Interviewer: The target is coenzyme PQQ synthesis protein D (PqqD): MNAEAPRTRTMVVPASKPGLPTHIKLRHDAGRGRWHVLAPERVFEPDPIAVEILKRCDGATSVEEIATALAKEYNAPLQEILADTISMLQELSDKGVVKA

The starting minibinder is: SRRRREREREYRRAYAEIVAIYERLGLPLDEELVREIAAAFGRIPEEGRTHRGRLSLYFELAKLLARIESPRAREEIRELFVRAMAAA

Computed backbone of the complex, before any changes:
């Protein structure tokens, strides 16, 4: 038996339940209608699409459920929204903004 | 540029098709709204190439379609957009 496989990035799949790491906070500035991501070394403003996804990353909702809610809310084809949501979540996971 | 010509062509095509929908359904034409919707179609050749762009386009379209009172016009324009996204 070979040694354990090298560590690889965590793959985002429909069953994943993404959440925010404890050191990442999503904040809404109601006065300006803007959202910010607070991290130990920086603060940045996520684009509106990332916000819509991040708002649903509660650690208990699967990617498939997130995509279903988005597809229903925006009246868009589920399979397209699911693929796009997985891709966006994979990017966010790779950047350490979400924990899948 | 090539990208500008693609945007303009898609915009004009969408505008004409949406106007035809309004005419067939006997609806008063909301020119400003129709131009905004056609502008969203015009963004498909460029923004429809990325996952972020596709999500952005669907999110924007939903906001625009909510301003259309006729459920049939709304659905026909939505179907038109879905076909344009699939072709991109």
């Amino acid at each position: 038996m070979n040694a354990e496989a090298p560590r690889t990035r965590t793959m985002v799949v429909p069953a994943s339940k993404p959440g925010l790491p404890t050191h990442i906070k999503l904040r809404h500035d109601a006065g300006r209608g803007r959202w910010h991501v607070l991290a130990p070394e920086r603060v940045f403003e996520p684009d509106p699409i990332a916000v819509e996804i991040l708002k649903r990353c509660d650690g208990a909702t699967s990617v498939e459920e997130i995509a279903t809610a988005l597809a229903k809310e925006y009246n868009a084809p589920l399979q397209e929204i699911l693929a796009d949501t997985i891709s966006m979540l994979q990017e966010l996971s790779d950047k350490g903004v979400v924990k899948a | 540029s090539r990208r500008r010509r693609e945007r303009e062509r898609e915009y004009r095509r969408a505008y004409a098709e949406i106007v035809a929908i309004y005419e067939r359904l006997g609806l008063p034409l909301d020119e400003e709204l129709v131009r905004e919707i056609a502008a969203a179609f015009g963004r498909i050749p460029e923004e429809g190439r990325t996952h972020r762009g596709r999500l952005s386009l669907y999110f924007e379209l939903a906001k625009l379609l909510a301003r259309i009172e006729s459920p049939r016009a709304r659905e026909e324009i939505r179907e038109l957009f879905v076909r344009a996204m699939a072709a991109a």

Designer: Every structure and outcome here is a model's prediction, not a measurement.

Interviewer: Compared with the starting baseline, does Y58F improve binding?

Designer: No, predicted binding declines sharply. Binder Tyr58 rests against target Ala76, Pro77, Glu80 and Ile81, and hydrogen-bonds to Glu80. Phenylalanine lacks only the hydroxyl, yet the mutant has no reliable placement, suggesting that this group matters.

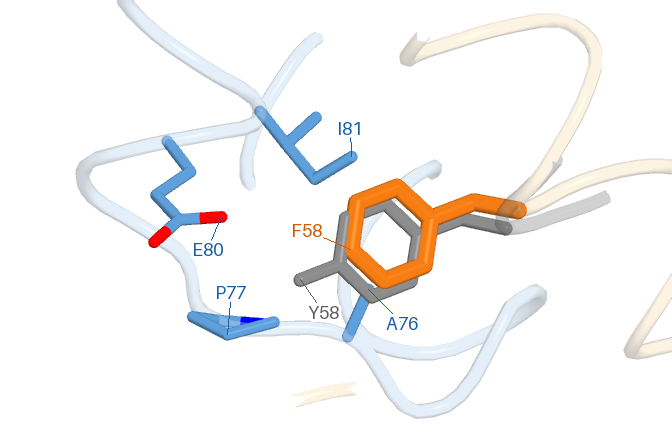
Y58F, with the old side chain gray, the new one orange, and target Ala76, Pro77, Glu80 and Ile81 blue. Throughout, dashed lines are the polar contacts of just the one model drawn; the discussion ignores those that don't recur across predictions.

Interviewer: What does E60D do to affinity?

Designer: Nothing meaningful; predicted affinity holds steady. Neither acid makes lasting contact with the target, and the baseline keeps Glu60.

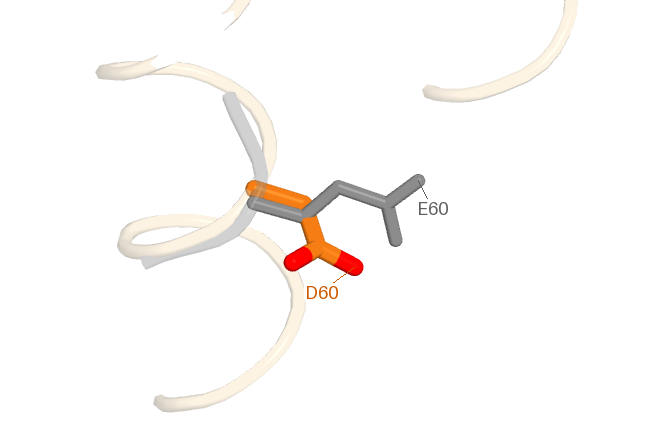
E60D, with no target residue close enough to draw.

Interviewer: What does H51N+R78H do to the strength of the complex?

Designer: It greatly weakens the modelled complex. Binder His51 touches target Ser87 and hydrogen-bonds to Asp84, while binder Arg78 meets target Asn75. The mutant docks unconvincingly, and either change could be responsible.

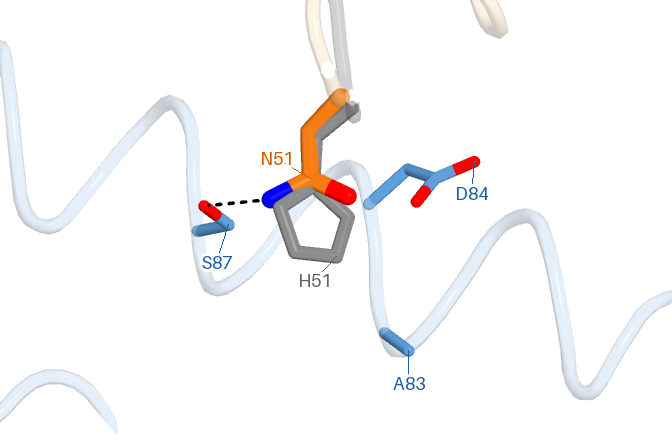
H51N beside target Ala83, Asp84 and Ser87.

Interviewer: Is F59K+R72E predicted to bind more strongly?

Designer: Yes, much more strongly, and it becomes the baseline. Binder Phe59 lies against target Ile49, Glu52 and Tyr74. Lysine keeps the Ile49 and Tyr74 contacts and adds a salt bridge to Glu52, plausibly suiting a greasy patch with an acidic edge. Binder His51 also gains a hydrogen bond to target Ser87, and binder Tyr58 reaches target Tyr74. Binder position 72 makes no stable contact either way, but the two changes are not separated.

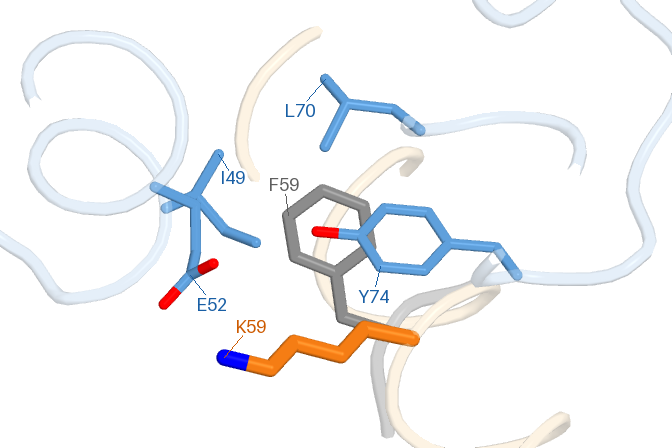
F59K beside target Ile49, Glu52, Leu70 and Tyr74.

Interviewer: Does H51R+K59L improve on that baseline?

Designer: No, predicted binding falls steeply, with no dependable arrangement of the complex. Leucine cannot form the salt bridge to target Glu52, and arginine may not reproduce histidine's hydrogen bonds to target Asp84 and Ser87.

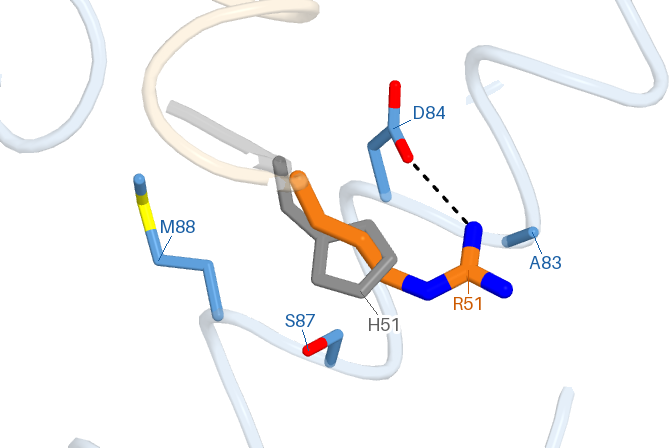
H51R beside target Ala83, Asp84, Ser87 and Met88.

Interviewer: How does A20R+E60D affect affinity?

Designer: It raises predicted affinity, and both changes carry forward. Neither position, in binder helices 1 and 3, engages the target before or after. Binder Lys59 gains packing against target Glu52, while binder Ser56 loses target Ile49, which leaves the gain without a clear explanation.

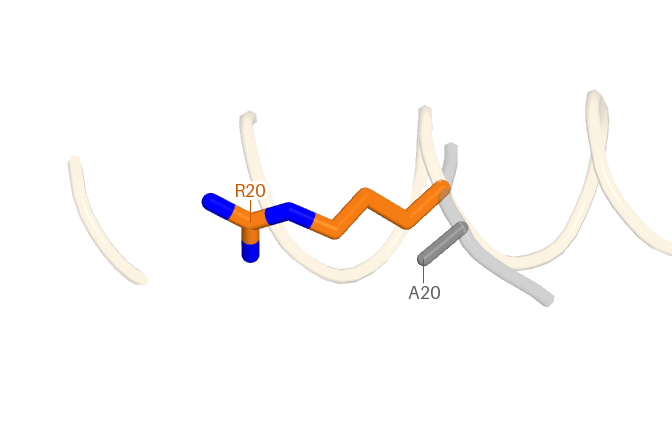
A20R, with no target residue near enough to show.

Interviewer: What does R52L+R78L do to the complex?

Designer: It is predicted to weaken it greatly. Binder Arg52 forms salt bridges with target Asp47 and Glu91, though it sits near the like-charged Lys95. Leucine still touches target Asp47 and Ile49 but loses both bridges and the Met88 contact. Binder position 78 retains target Asn75, so the losses at 52 seem the likelier cause.

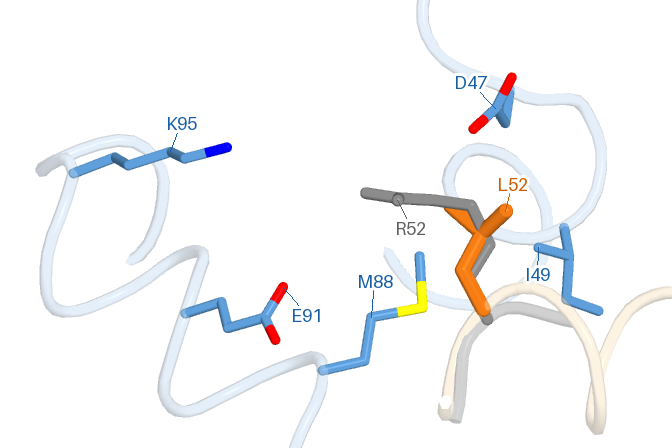
R52L beside target Asp47, Ile49, Met88, Glu91 and Lys95.

Interviewer: Is H51R+A62F predicted to bind more strongly?

Designer: No, far more weakly, and it cannot be placed with confidence. It replaces binder His51, the hydrogen-bond partner of target Asp84 and Ser87, and puts a large ring where binder Ala62 meets target Tyr74. Crowding is possible but unproven.

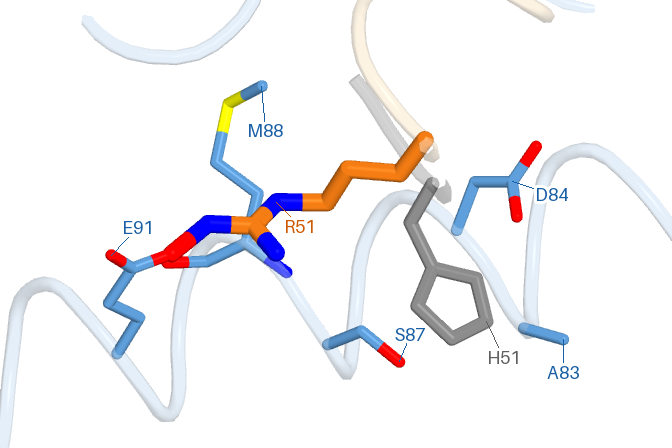
H51R beside target Ala83, Asp84, Ser87, Met88 and Glu91.

Interviewer: Against the baseline, does R54Y+Y58R improve binding?

Designer: No, computed binding drops sharply, and no trustworthy docking emerges. The swap removes binder Arg54, which bridges to target Glu80 and Asp84, and the ring lying against target Tyr74, Ala76, Pro77 and Ile81. Charge and ring apparently cannot trade places.

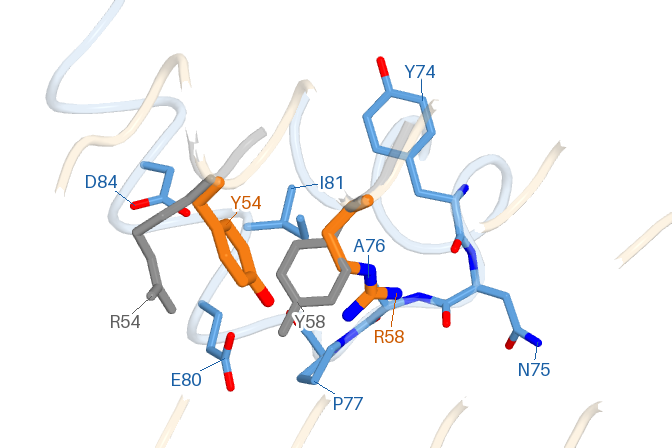
R54Y+Y58R laid onto the earlier design's pose, near target Tyr74, Pro77, Glu80, Ile81 and Asp84.

Interviewer: What does L61N do to affinity?

Designer: It raises predicted affinity and joins the baseline. Neither side chain holds a target contact, so the effect may be indirect, through the seating of helix 3. Binder Ser56 regains target Ile49, binder Tyr58 packs against target Glu80 again, and binder Lys59 renews its salt bridge to target Glu52. Binder Arg52 gives up its bridge to target Glu91.

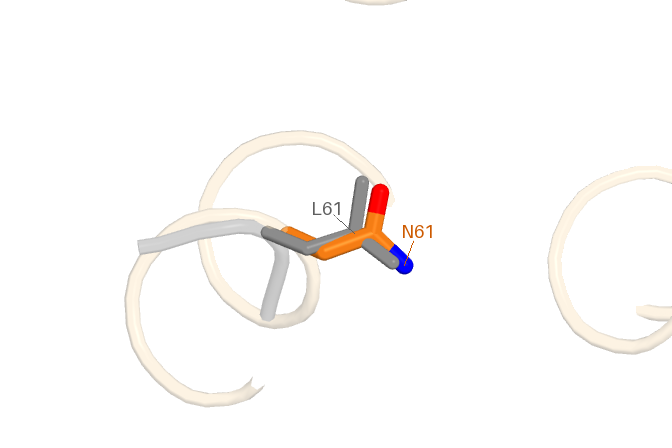
L61N, with no target residue within drawing range.

Interviewer: What does Y58M do to the strength of the complex?

Designer: It weakens it greatly in the prediction. Methionine still reaches target Tyr74, Ala76 and Ile81 but loses Pro77 and Glu80, including the hydrogen bond. Hydrophobic contact alone seems insufficient here.

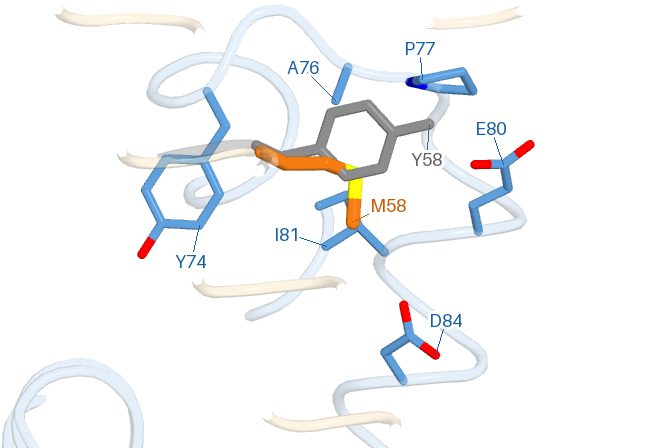
Y58M beside target Tyr74, Ala76, Pro77, Glu80 and Ile81.

Interviewer: Is L55M+K59Y expected to bind more strongly?

Designer: No, much more weakly. Methionine keeps leucine's contacts with target Ile49, Ile81 and Asp84 and adds Met88. Tyrosine adds target Pro48 but forfeits the Glu52 salt bridge. Binder Arg54 also loses target Asp84, and binder His51 its hydrogen bond to target Ser87. Extra packing apparently cannot repay those polar losses.

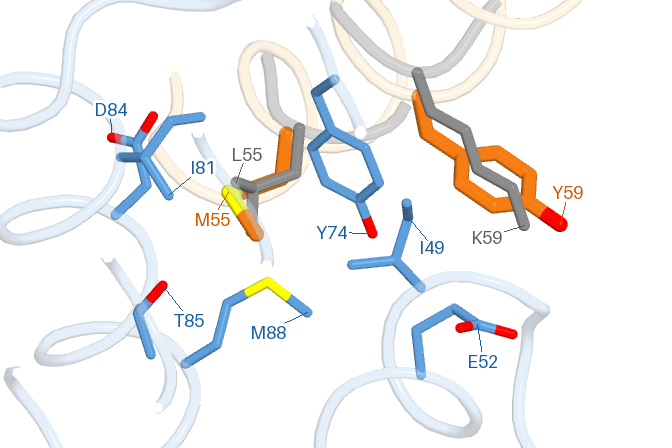
L55M+K59Y beside target Ile49, Glu52, Tyr74, Ile81, Asp84 and Met88.

Interviewer: Does H51R+K59Y bind better than the baseline?

Designer: No, predicted binding is far poorer. Binder Arg51 trades histidine's hydrogen bonds for a salt bridge to target Asp84, while binder Arg54 loses that acid, perhaps through competition. Tyrosine again touches target Glu52 without pairing charges. Binder Arg52 recovers its bridge to target Glu91 but loses packing against Asp47.

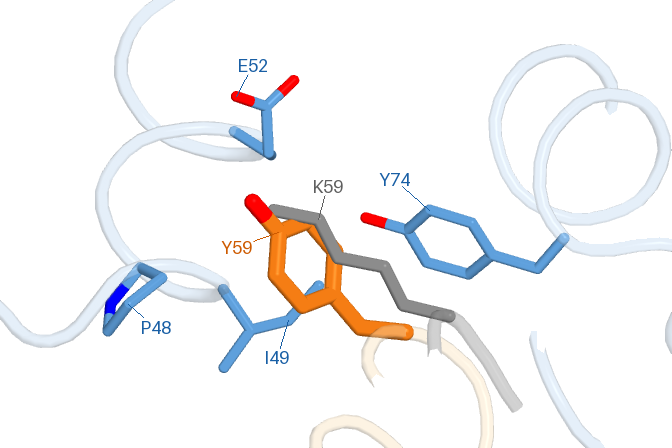
K59Y beside target Pro48, Ile49, Glu52 and Tyr74.

Interviewer: What does L55S do to affinity?

Designer: It lowers predicted affinity steeply. Serine keeps target Ile49 and hydrogen-bonds to Asp84 but no longer reaches Ile81. Binder Arg54 loses target Asp84, and binder His51 its hydrogen bond to target Ser87. Those losses also accompany the methionine mutant, so leucine's shape may help position its neighbors.

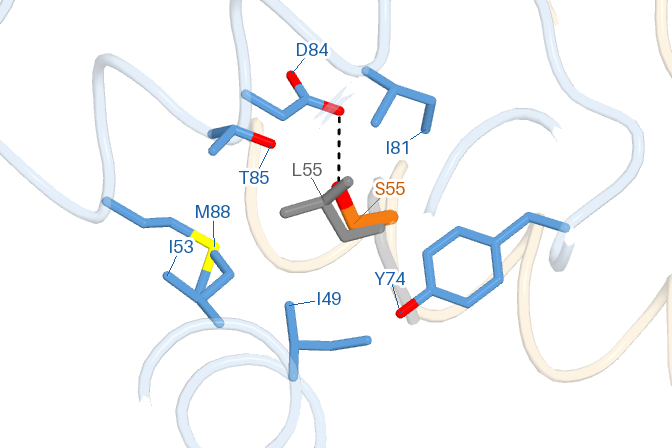
L55S beside target Ile49, Ile53, Ile81, Asp84 and Met88.

Interviewer: How does R52S+K59L affect the strength of the complex?

Designer: The modelled complex is much weaker. Serine retains target Met88 and leucine retains target Ile49 and Tyr74, but the salt bridges to target Asp47 and Glu52 vanish, which probably contributes. Binder Ser56 also slips off target Ile49.

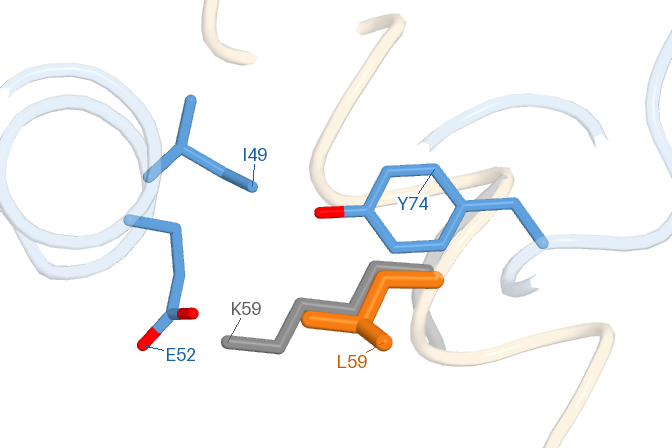
K59L beside target Ile49, Glu52 and Tyr74.

Interviewer: Is Y58S predicted to bind more strongly?

Designer: No, far more weakly, with no convincing bound position. Serine has a hydroxyl but is presumably too short to reach target Glu80 or cover the surface under tyrosine's ring.

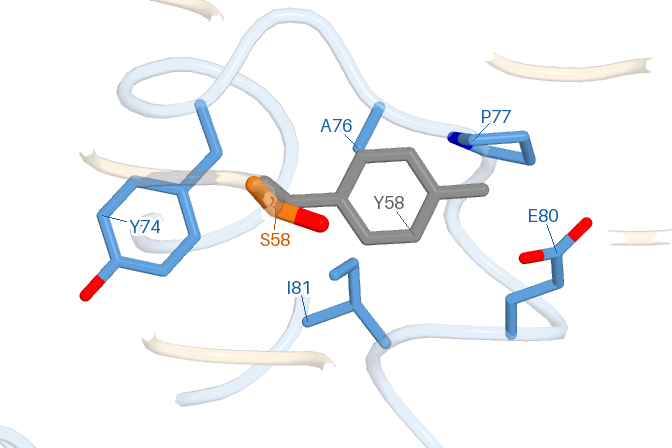
Y58S laid onto the earlier design's pose, near target Tyr74, Ala76, Pro77, Glu80 and Ile81.

Interviewer: Compared with the baseline, does E8F improve binding?

Designer: No, predicted binding declines. This helix 1 position has no persistent target contact with either side chain. Binder Arg52 loses its salt bridge to target Asp47, though the contacts do not show why.

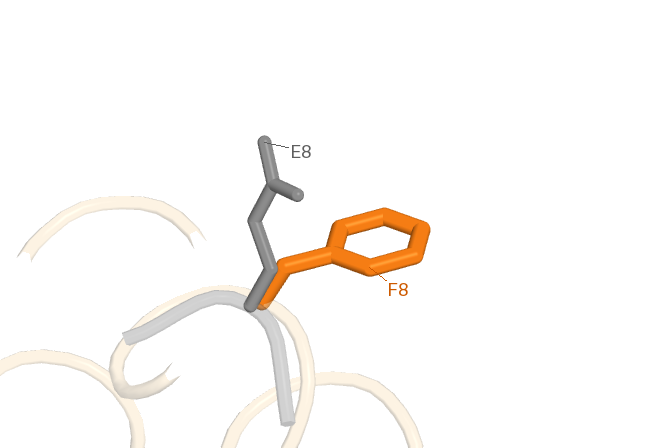
E8F, with no target residue close enough to show.

Interviewer: Which design comes out best overall?

Designer: The one carrying A20R+F59K+E60D+L61N+R72E, which has a confidently modelled interface and is predicted to bind far better than the start: SRRRREREREYRRAYAEIVRIYERLGLPLDEELVREIAAAFGRIPEEGRTHRGRLSLYKDNAKLLARIESPEAREEIRELFVRAMAAA

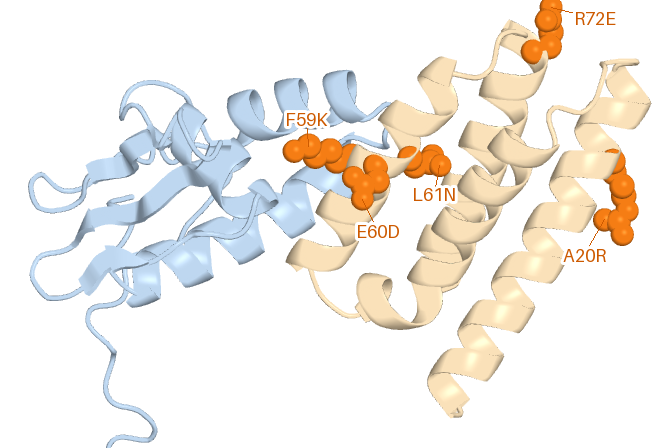
The final complex, with the target pale blue, the binder pale orange and side chains that differ from the start as orange spheres.

Interviewer: What does this target want from a binder?

Designer: The predictions favor a helix, here helix 3, that covers a hydrophobic patch and pairs with the acids around it. At the center, they favor leucine at binder position 55, against target Ile49 and Ile81, and tyrosine at 58, offering both a ring and a hydroxyl for target Glu80.

Around these, they favor binder Arg52 for target Asp47, binder Arg54 for target Glu80 and Asp84, and binder Lys59 for target Glu52, with binder His51 hydrogen-bonding to target Asp84 and Ser87. That evidence comes from paired changes, so each residue's share is uncertain. Binder Ser56, Ala62, Arg78 and Val82 complete the contact surface, and positions outside it, such as 61, can also help.

The predictions disfavor replacing the binder's Tyr58, shrinking its Leu55 to a polar residue, or trading its salt bridges for extra packing.